# Editing a minibinder against a HAD family hydrolase

Target, a HAD family hydrolase: MKEQPMPPTFLFDLDGLLIDSEPIWDAAKREVFGPLGLHLTTEMQAATRGLRQRDMVAYWFERATLQADPDDVEQQIVAAVCRGLAGVALKPGAEHAVAACARASRAMAVVSSSPESVIRHALASTGLDRSFDAVFSAEDDEHGKPHPGAYLRAAAALGASPDECIVFEDSLNGVLAGVSAQMTVVAVPEAADRCDPRFAIATLVLESLKDLDTSVLGA

Starting binder: MSKRVKAGDYEFEVTADGEVRLLDEDDDVVYTASPEEDEVPPAEGFKVYLVEFERDGKLFVVNVNLDPDDPDEDDPLANAYINVVIVDLN

The two are predicted to dock like this:
Amino acid sequence: MKEQPMPPTFLFDLDGLLIDSEPIWDAAKREVFGPLGLHLTTEMQAATRGLRQRDMVAYWFERATLQADPDDVEQQIVAAVCRGLAGVALKPGAEHAVAACARASRAMAVVSSSPESVIRHALASTGLDRSFDAVFSAEDDEHGKPHPGAYLRAAAALGASPDECIVFEDSLNGVLAGVSAQMTVVAVPEAADRCDPRFAIATLVLESLKDLDTSVLGA
Amino acid sequence: MSKRVKAGDYEFEVTADGEVRLLDEDDDVVYTASPEEDEVPPAEGFKVYLVEFERDGKLFVVNVNLDPDDPDEDDPLANAYINVVIVDLN
Repeated sequence: MKEQPMPPTFLFDLDGLLIDSEPIWDAAKREVFGPLGLHLTTEMQAATRGLRQRDMVAYWFERATLQADPDDVEQQIVAAVCRGLAGVALKPGAEHAVAACARASRAMAVVSSSPESVIRHALASTGLDRSFDAVFSAEDDEHGKPHPGAYLRAAAALGASPDECIVFEDSLNGVLAGVSAQMTVVAVPEAADRCDPRFAIATLVLESLKDLDTSVLGA
Repeated sequence: MSKRVKAGDYEFEVTADGEVRLLDEDDDVVYTASPEEDEVPPAEGFKVYLVEFERDGKLFVVNVNLDPDDPDEDDPLANAYINVVIVDLN
């Protein structure tokens, strides 16, 4: 007997996808790494985009000689971001995309590399705090993006199989996490990353969430 | 040890270390691409690689996902999930 397909479970990244926070993260990293002698270019910032902050800090400590405690560096970056999140704007089309997905969804969640307190603060600051059934932070997971673990854990908690999930991501590491989880992935790359041809690994690439049509996703 | 993968008119071997080998019609390796050592941190029980290379006017993007150890299996590639996208550059 043929069953009607279940509505999708939509899993949203936060930073750079729903909120215009990547400049805030980039500025915080420059503020903290600059005095240590590491001067991050736009290309260098792109290399770690989507990684949780512990993994991003480790990445640079492996590639540069820095006279600092990596745990202190991570804490300073997060503190600087929290100061910058006041007044953070939504990405263009974020409200459209969330509303459209809510009408088509079985469930809606945020899956983010940021600490849970940062995620909840950002959602409250932008008026999206009541738009999601759950929030999943990869901060305390064994492995962060591009490992699929955060997306797989979110799906399991929501009672969805990977083939019922649709992931929205702006970073290559996040796209890889969703693809590795065997989910449908819609990439909406940050402007700085948009020319990276590797985003072709996503199921669909959009320039903006304004362009989202959920009927194309079989919803 | 390697796993054979077809995509379009192309055939590849993928290794447990994420190395991608392009094969010709005689099954000879004509090109080898490896993941950047620091691009995707390996994880206990699940490894994720992304390998890209250009050849013959095309970009090949290969995502290799290795199943964690199955304690009853000798082949780390047995449940590997491999995605290949081929983009014409002109």

All structures and outcomes here are computed predictions, not measurements.

## The strands and loops around target Arg198

Q: Summarise the predicted binding consequence of making Ala43→Phe, Leu50→Ile, Glu52→Gln and Leu59→Phe together in the starting binder.

A: Reduced binding, so the starting binder remains the current lead. Its Leu50 lies against target Leu172, Leu176 and Arg198, Glu52 meets target Arg198, Leu59 meets target Pro197, and Ala43 grazes target His143. The edited binder cannot be placed reliably, and no single edit can be blamed.

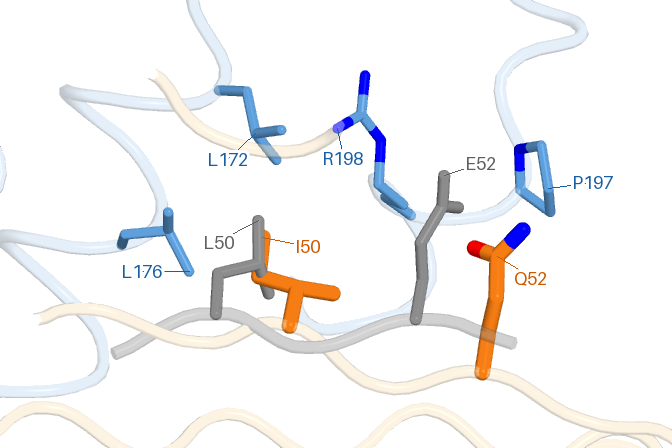
Leu50→Ile and Glu52→Gln, with old side chains in gray, new ones in orange, and target Leu172, Leu176, Pro197 and Arg198 in blue. The close-ups each come from a single predicted structure, whose polar contacts are dashed; some don't hold up in repeat predictions, and the text doesn't count them.

Q: Would Glu52→Asp be a step backward for this binder?

A: No, it is a predicted step forward, and Asp52 is kept. Both versions of this strand residue rest against target Arg198. Aspartate offers the same charge on a shorter side chain, which may fit more neatly, but the unchanged contact does not explain the gain.

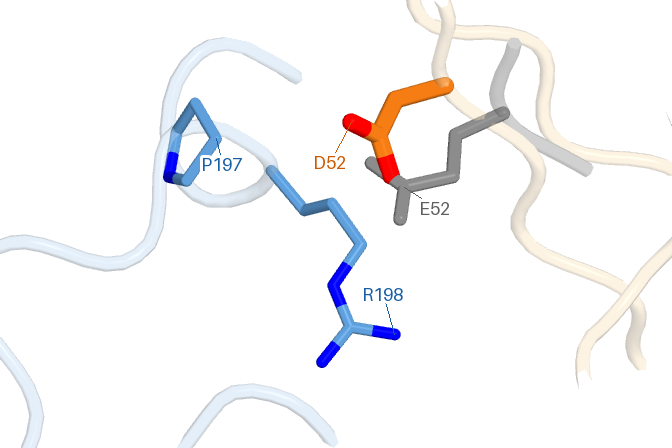
Glu52→Asp beside target Pro197 and Arg198.

Q: True or false: the Leu23→Tyr design is expected to outperform the current lead in binding the target.

A: False, the two are expected to tie, and Leu23 stays. Neither side chain at this strand position keeps in touch with the target. Elsewhere, binder Pro68 gains contact with target His143 and His147, while binder Tyr81 loses target Gln182.

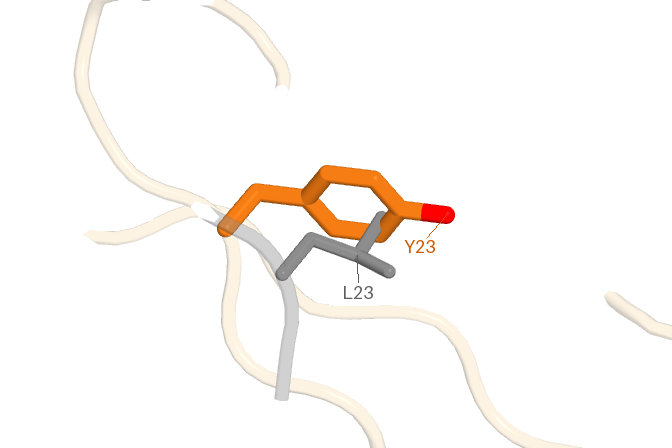
Leu23→Tyr, with no target residue near enough to draw.

Q: Suppose someone swaps in Leu50→Phe. Would that be an upgrade for binding?

A: No, a predicted downgrade, so Leu50 stays. The ring keeps leucine's contacts and adds target Ile201. However, binder Asp52 and Val61 lose target Arg198, and binder Leu59 loses target Pro197. The extra bulk may keep these neighbours from settling against the target.

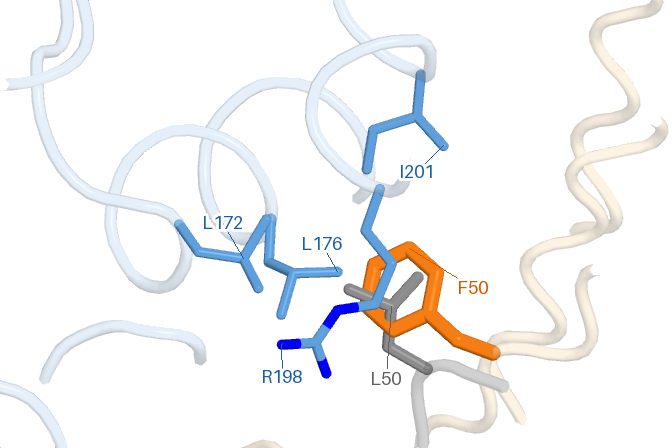
Leu50→Phe among target Leu172, Leu176, Arg198 and Ile201.

Q: Is predicted binding enhanced by Asp38→Gln?

A: No, it is essentially unaltered, and the edit is dropped. In this binder loop, Asp38 forms a salt bridge with target Arg63 and a backbone hydrogen bond to target Tyr59. Gln38 instead leans on target Leu176, while binder Glu36 gains a salt bridge with target Arg198. The gains and losses may cancel.

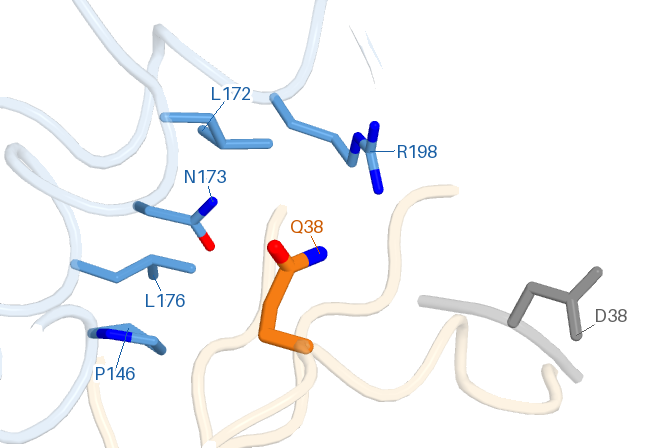
Asp38→Gln near target Pro146, Leu172, Asn173, Leu176 and Arg198, with the old binder overlaid on the new pose.

Q: Hypothetically, would Glu39→Asn, Asp52→Gly, Leu59→Ile and Asn65→Ser together make binding worse or better?

A: Far worse, by prediction, and none is kept. In the current lead, Glu39 forms a salt bridge with target Arg198, Asp52 touches that arginine, Leu59 meets target Pro197, and Asn65 hydrogen-bonds to target Ser180. The new design yields no dependable pose. Removing negative charge and putting flexible glycine in a strand could both hurt, but their effects cannot be separated.

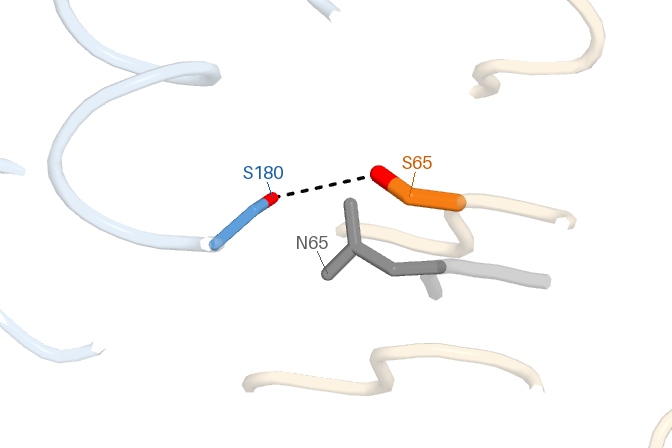
Asn65→Ser beside target Ser180.

## The sheet facing target Val179 and Ile201

Q: Summarise the predicted binding consequence of Val61→Phe.

A: Reduced binding, so Val61 stays. This strand valine sits against target Arg198 and Ile201. Phenylalanine also reaches target Pro197 and Ala200, but binder Asp52 loses target Arg198. As at position 50, a ring may touch more of the target while fitting less well.

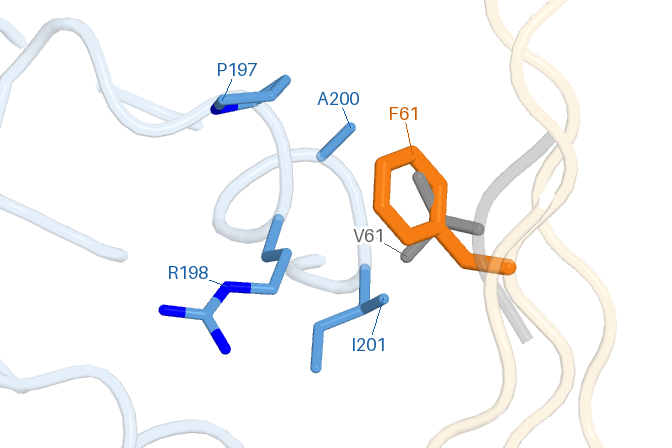
Val61→Phe among target Pro197, Arg198, Ala200 and Ile201.

Q: Would Asn83→Lys be a step backward for this binder?

A: No, modelled binding takes a step forward, and Lys83 joins Asp52 in the current lead. On its strand, Asn83 touches target Val179. Lysine keeps that contact, lies along target Ile201 and hydrogen-bonds to its backbone, while binder Tyr81 gains target Val179. Lysine's long carbon chain and polar tip plausibly suit a hydrophobic surface beside an exposed carbonyl.

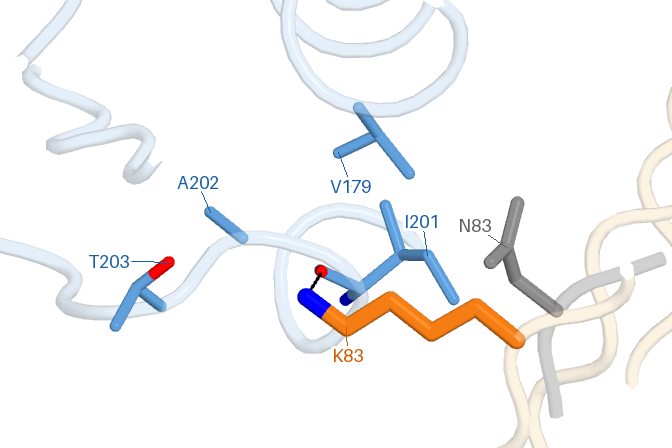
Asn83→Lys near target Val179, Ile201, Ala202 and Thr203.

Q: True or false: the Asn63→Leu design is expected to outperform the current lead in binding the target.

A: False, they roughly tie in the prediction, so the edit is not adopted. This strand asparagine touches target Ile201, and leucine adds target Leu176 and Val179. That hydrophobic match may be offset elsewhere, as binder Ala43 leaves target His143 and binder Asn65 no longer nestles against target Ser180.

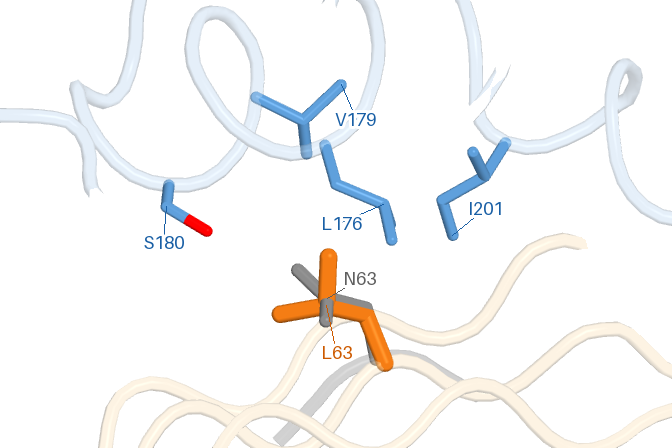
Asn63→Leu facing target Leu176, Val179, Ser180 and Ile201.

Q: Suppose someone swaps in Ala43→Pro, Leu59→Val, Asn63→Phe and Tyr81→Ala. Would that be an upgrade?

A: No, a computed downgrade, and all are discarded. Binder Pro43 and Val59 retain target His143 and Pro197, respectively. Phe63 spreads beyond target Ile201 to Leu176, Val179 and Ser180. But binder Ala81 gives up tyrosine's contacts with target Val179 and Gln182, and binder Lys83 also loses Val179. Thinner coverage there may matter, though no edit is isolated.

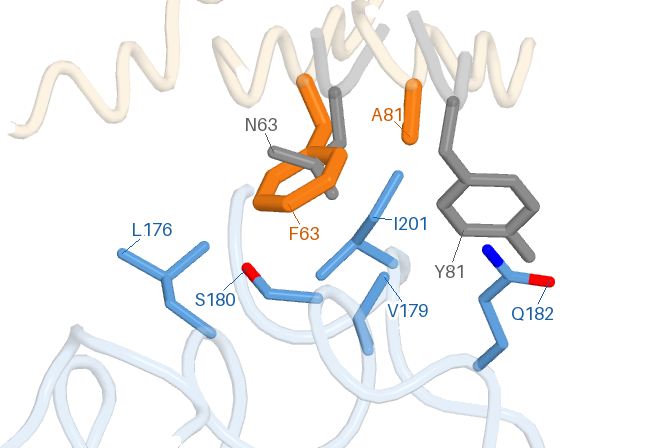
Asn63→Phe and Tyr81→Ala with target Leu176, Val179, Ser180, Gln182 and Ile201.

Q: Is predicted binding enhanced by combining Val40→Leu, Leu50→Tyr, Leu59→Lys and Asn63→Tyr?

A: No, it is greatly diminished, and the current lead stands. The pose shifts. Binder Leu40 reaches target Leu172, where valine only brushed target Leu51 and Asn173, and Tyr63 adds target Leu176 and Arg198, hydrogen-bonding to the arginine's backbone. However, binder Tyr50 loses target Leu172, Leu176 and Ile201, and Lys59 scarcely reaches target Pro197. These hydrophobic losses may outweigh the additions.

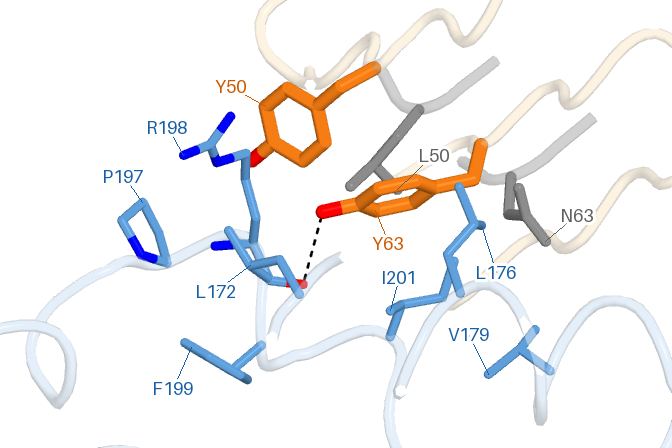
Asn63→Tyr and Leu50→Tyr with target Leu172, Leu176, Val179, Pro197, Arg198, Phe199 and Ile201.

Q: Hypothetically, would Val61→Phe make binding worse or better now that the binder carries Lys83?

A: Worse again in the prediction, so Val61 stays. The ring adds target Pro197 and Ala200 but gives up target Ile201. Binder Leu59 and Val85 lose Pro197 and Ala200, respectively, suggesting that phenylalanine displaces its neighbours.

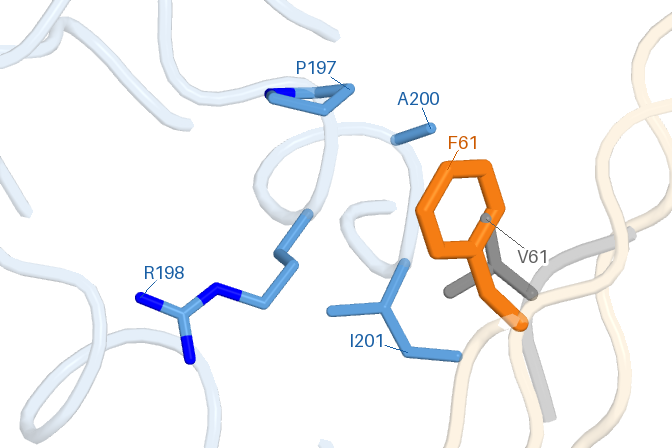
Val61→Phe with target Pro197, Arg198, Ala200 and Ile201.

## The binder loop beside the sheet

Q: Summarise the predicted binding consequence of Ala16→Asp, Asp28→Glu, Pro41→Met and Asn63→Leu together.

A: Enhanced binding, and all four enter the current lead. Binder loop positions 16 and 28 have no lasting target contact before or after. Pro41 has none either, but flexible, hydrophobic Met41 reaches target Leu172 and Leu176, while Leu63 again adds target Leu176 and Val179.

The pose shifts, bringing binder Pro42 onto target Leu51 and Tyr59. Target Arg198 gains a backbone hydrogen bond with binder Asp38 but loses its salt bridge with binder Glu39. Since Leu63 alone only ties, Met41 is a plausible contributor, though it is not tested separately.

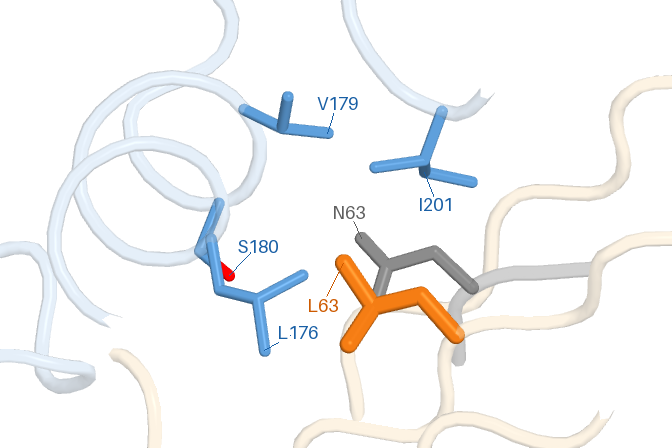
Asn63→Leu beside target Leu176, Val179, Ser180 and Ile201.

Q: Would Ala43→Arg, Phe46→Ile, Leu50→Arg and Leu63→Phe together be a step backward?

A: Yes, predicted binding worsens sharply, and none is kept. In the current lead's loop, Ala43 meets target Pro146, and Phe46 covers target His143, Pro146 and His147. Binder Leu50 and Leu63 share the hydrophobic patch around target Leu176 and Ile201. Burying arginine there is probably costly, but with several edits and no trustworthy new pose, the cause is uncertain.

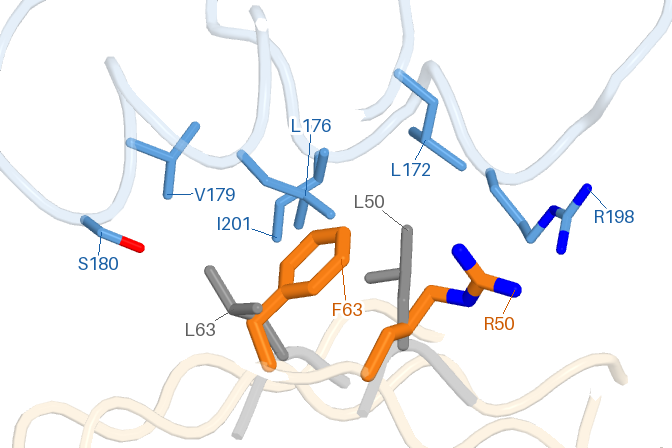
Leu63→Phe and Leu50→Arg with target Leu172, Leu176, Val179, Ser180, Arg198 and Ile201.

Q: True or false: the Pro42→Lys design is expected to outperform the current lead in binding the target.

A: False, it is expected to underperform by a wide margin, so Pro42 stays. Proline fits against target Leu51, Tyr59 and Asn173. Lysine loses these contacts and brings a positive charge near target Arg63, while binder Met41 loses target Leu172. Charge repulsion and the loss of proline's rigidity may both unsettle the loop.

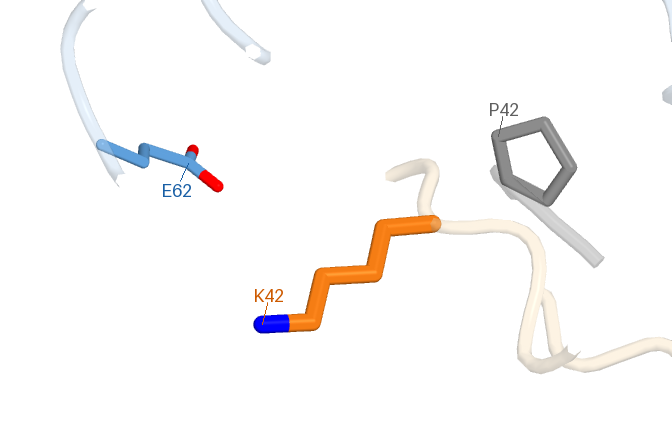
Pro42→Lys near target Glu62, with the old binder overlaid on the new pose.

## The whole interface

The best design carries Ala16→Asp, Asp28→Glu, Pro41→Met, Glu52→Asp, Asn63→Leu and Asn83→Lys. It is predicted to bind far better than the start, through a confidently modelled interface.

Best binder: MSKRVKAGDYEFEVTDDGEVRLLDEDDEVVYTASPEEDEVMPAEGFKVYLVDFERDGKLFVVLVNLDPDDPDEDDPLANAYIKVVIVDLN

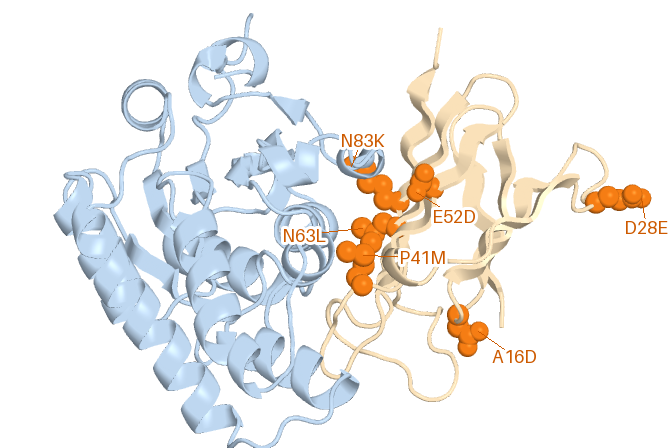
The final complex, with the target pale blue, the binder pale orange and side chains that differ from the start as orange spheres.

The predictions favor moderately sized aliphatic side chains on the binder's sheet. Leu50, Leu59, Val61, Leu63 and Val85 together cover target Leu172, Leu176, Val179, Pro197, Arg198 and Ile201. Beside them, the predictions prefer a short acid at binder position 52 and lysine's long reach at 83, although its hydrogen bond is absent from the best design. Binder Asn65 and Tyr81 supply hydrogen bonds to target Ser180 and the Val179 backbone, respectively, but neither is tested alone.

In the binder loop, the favored design has hydrophobic Met41, rigid Pro42 and aromatic Phe46, with the clearest evidence for Pro42. The predictions argue against phenylalanine at binder positions 50 and 61 and lysine at 42. Less certainly, because the edits come in groups, they also discourage tyrosine or arginine at 50, rings at 63, and removing the acids beside target Arg198.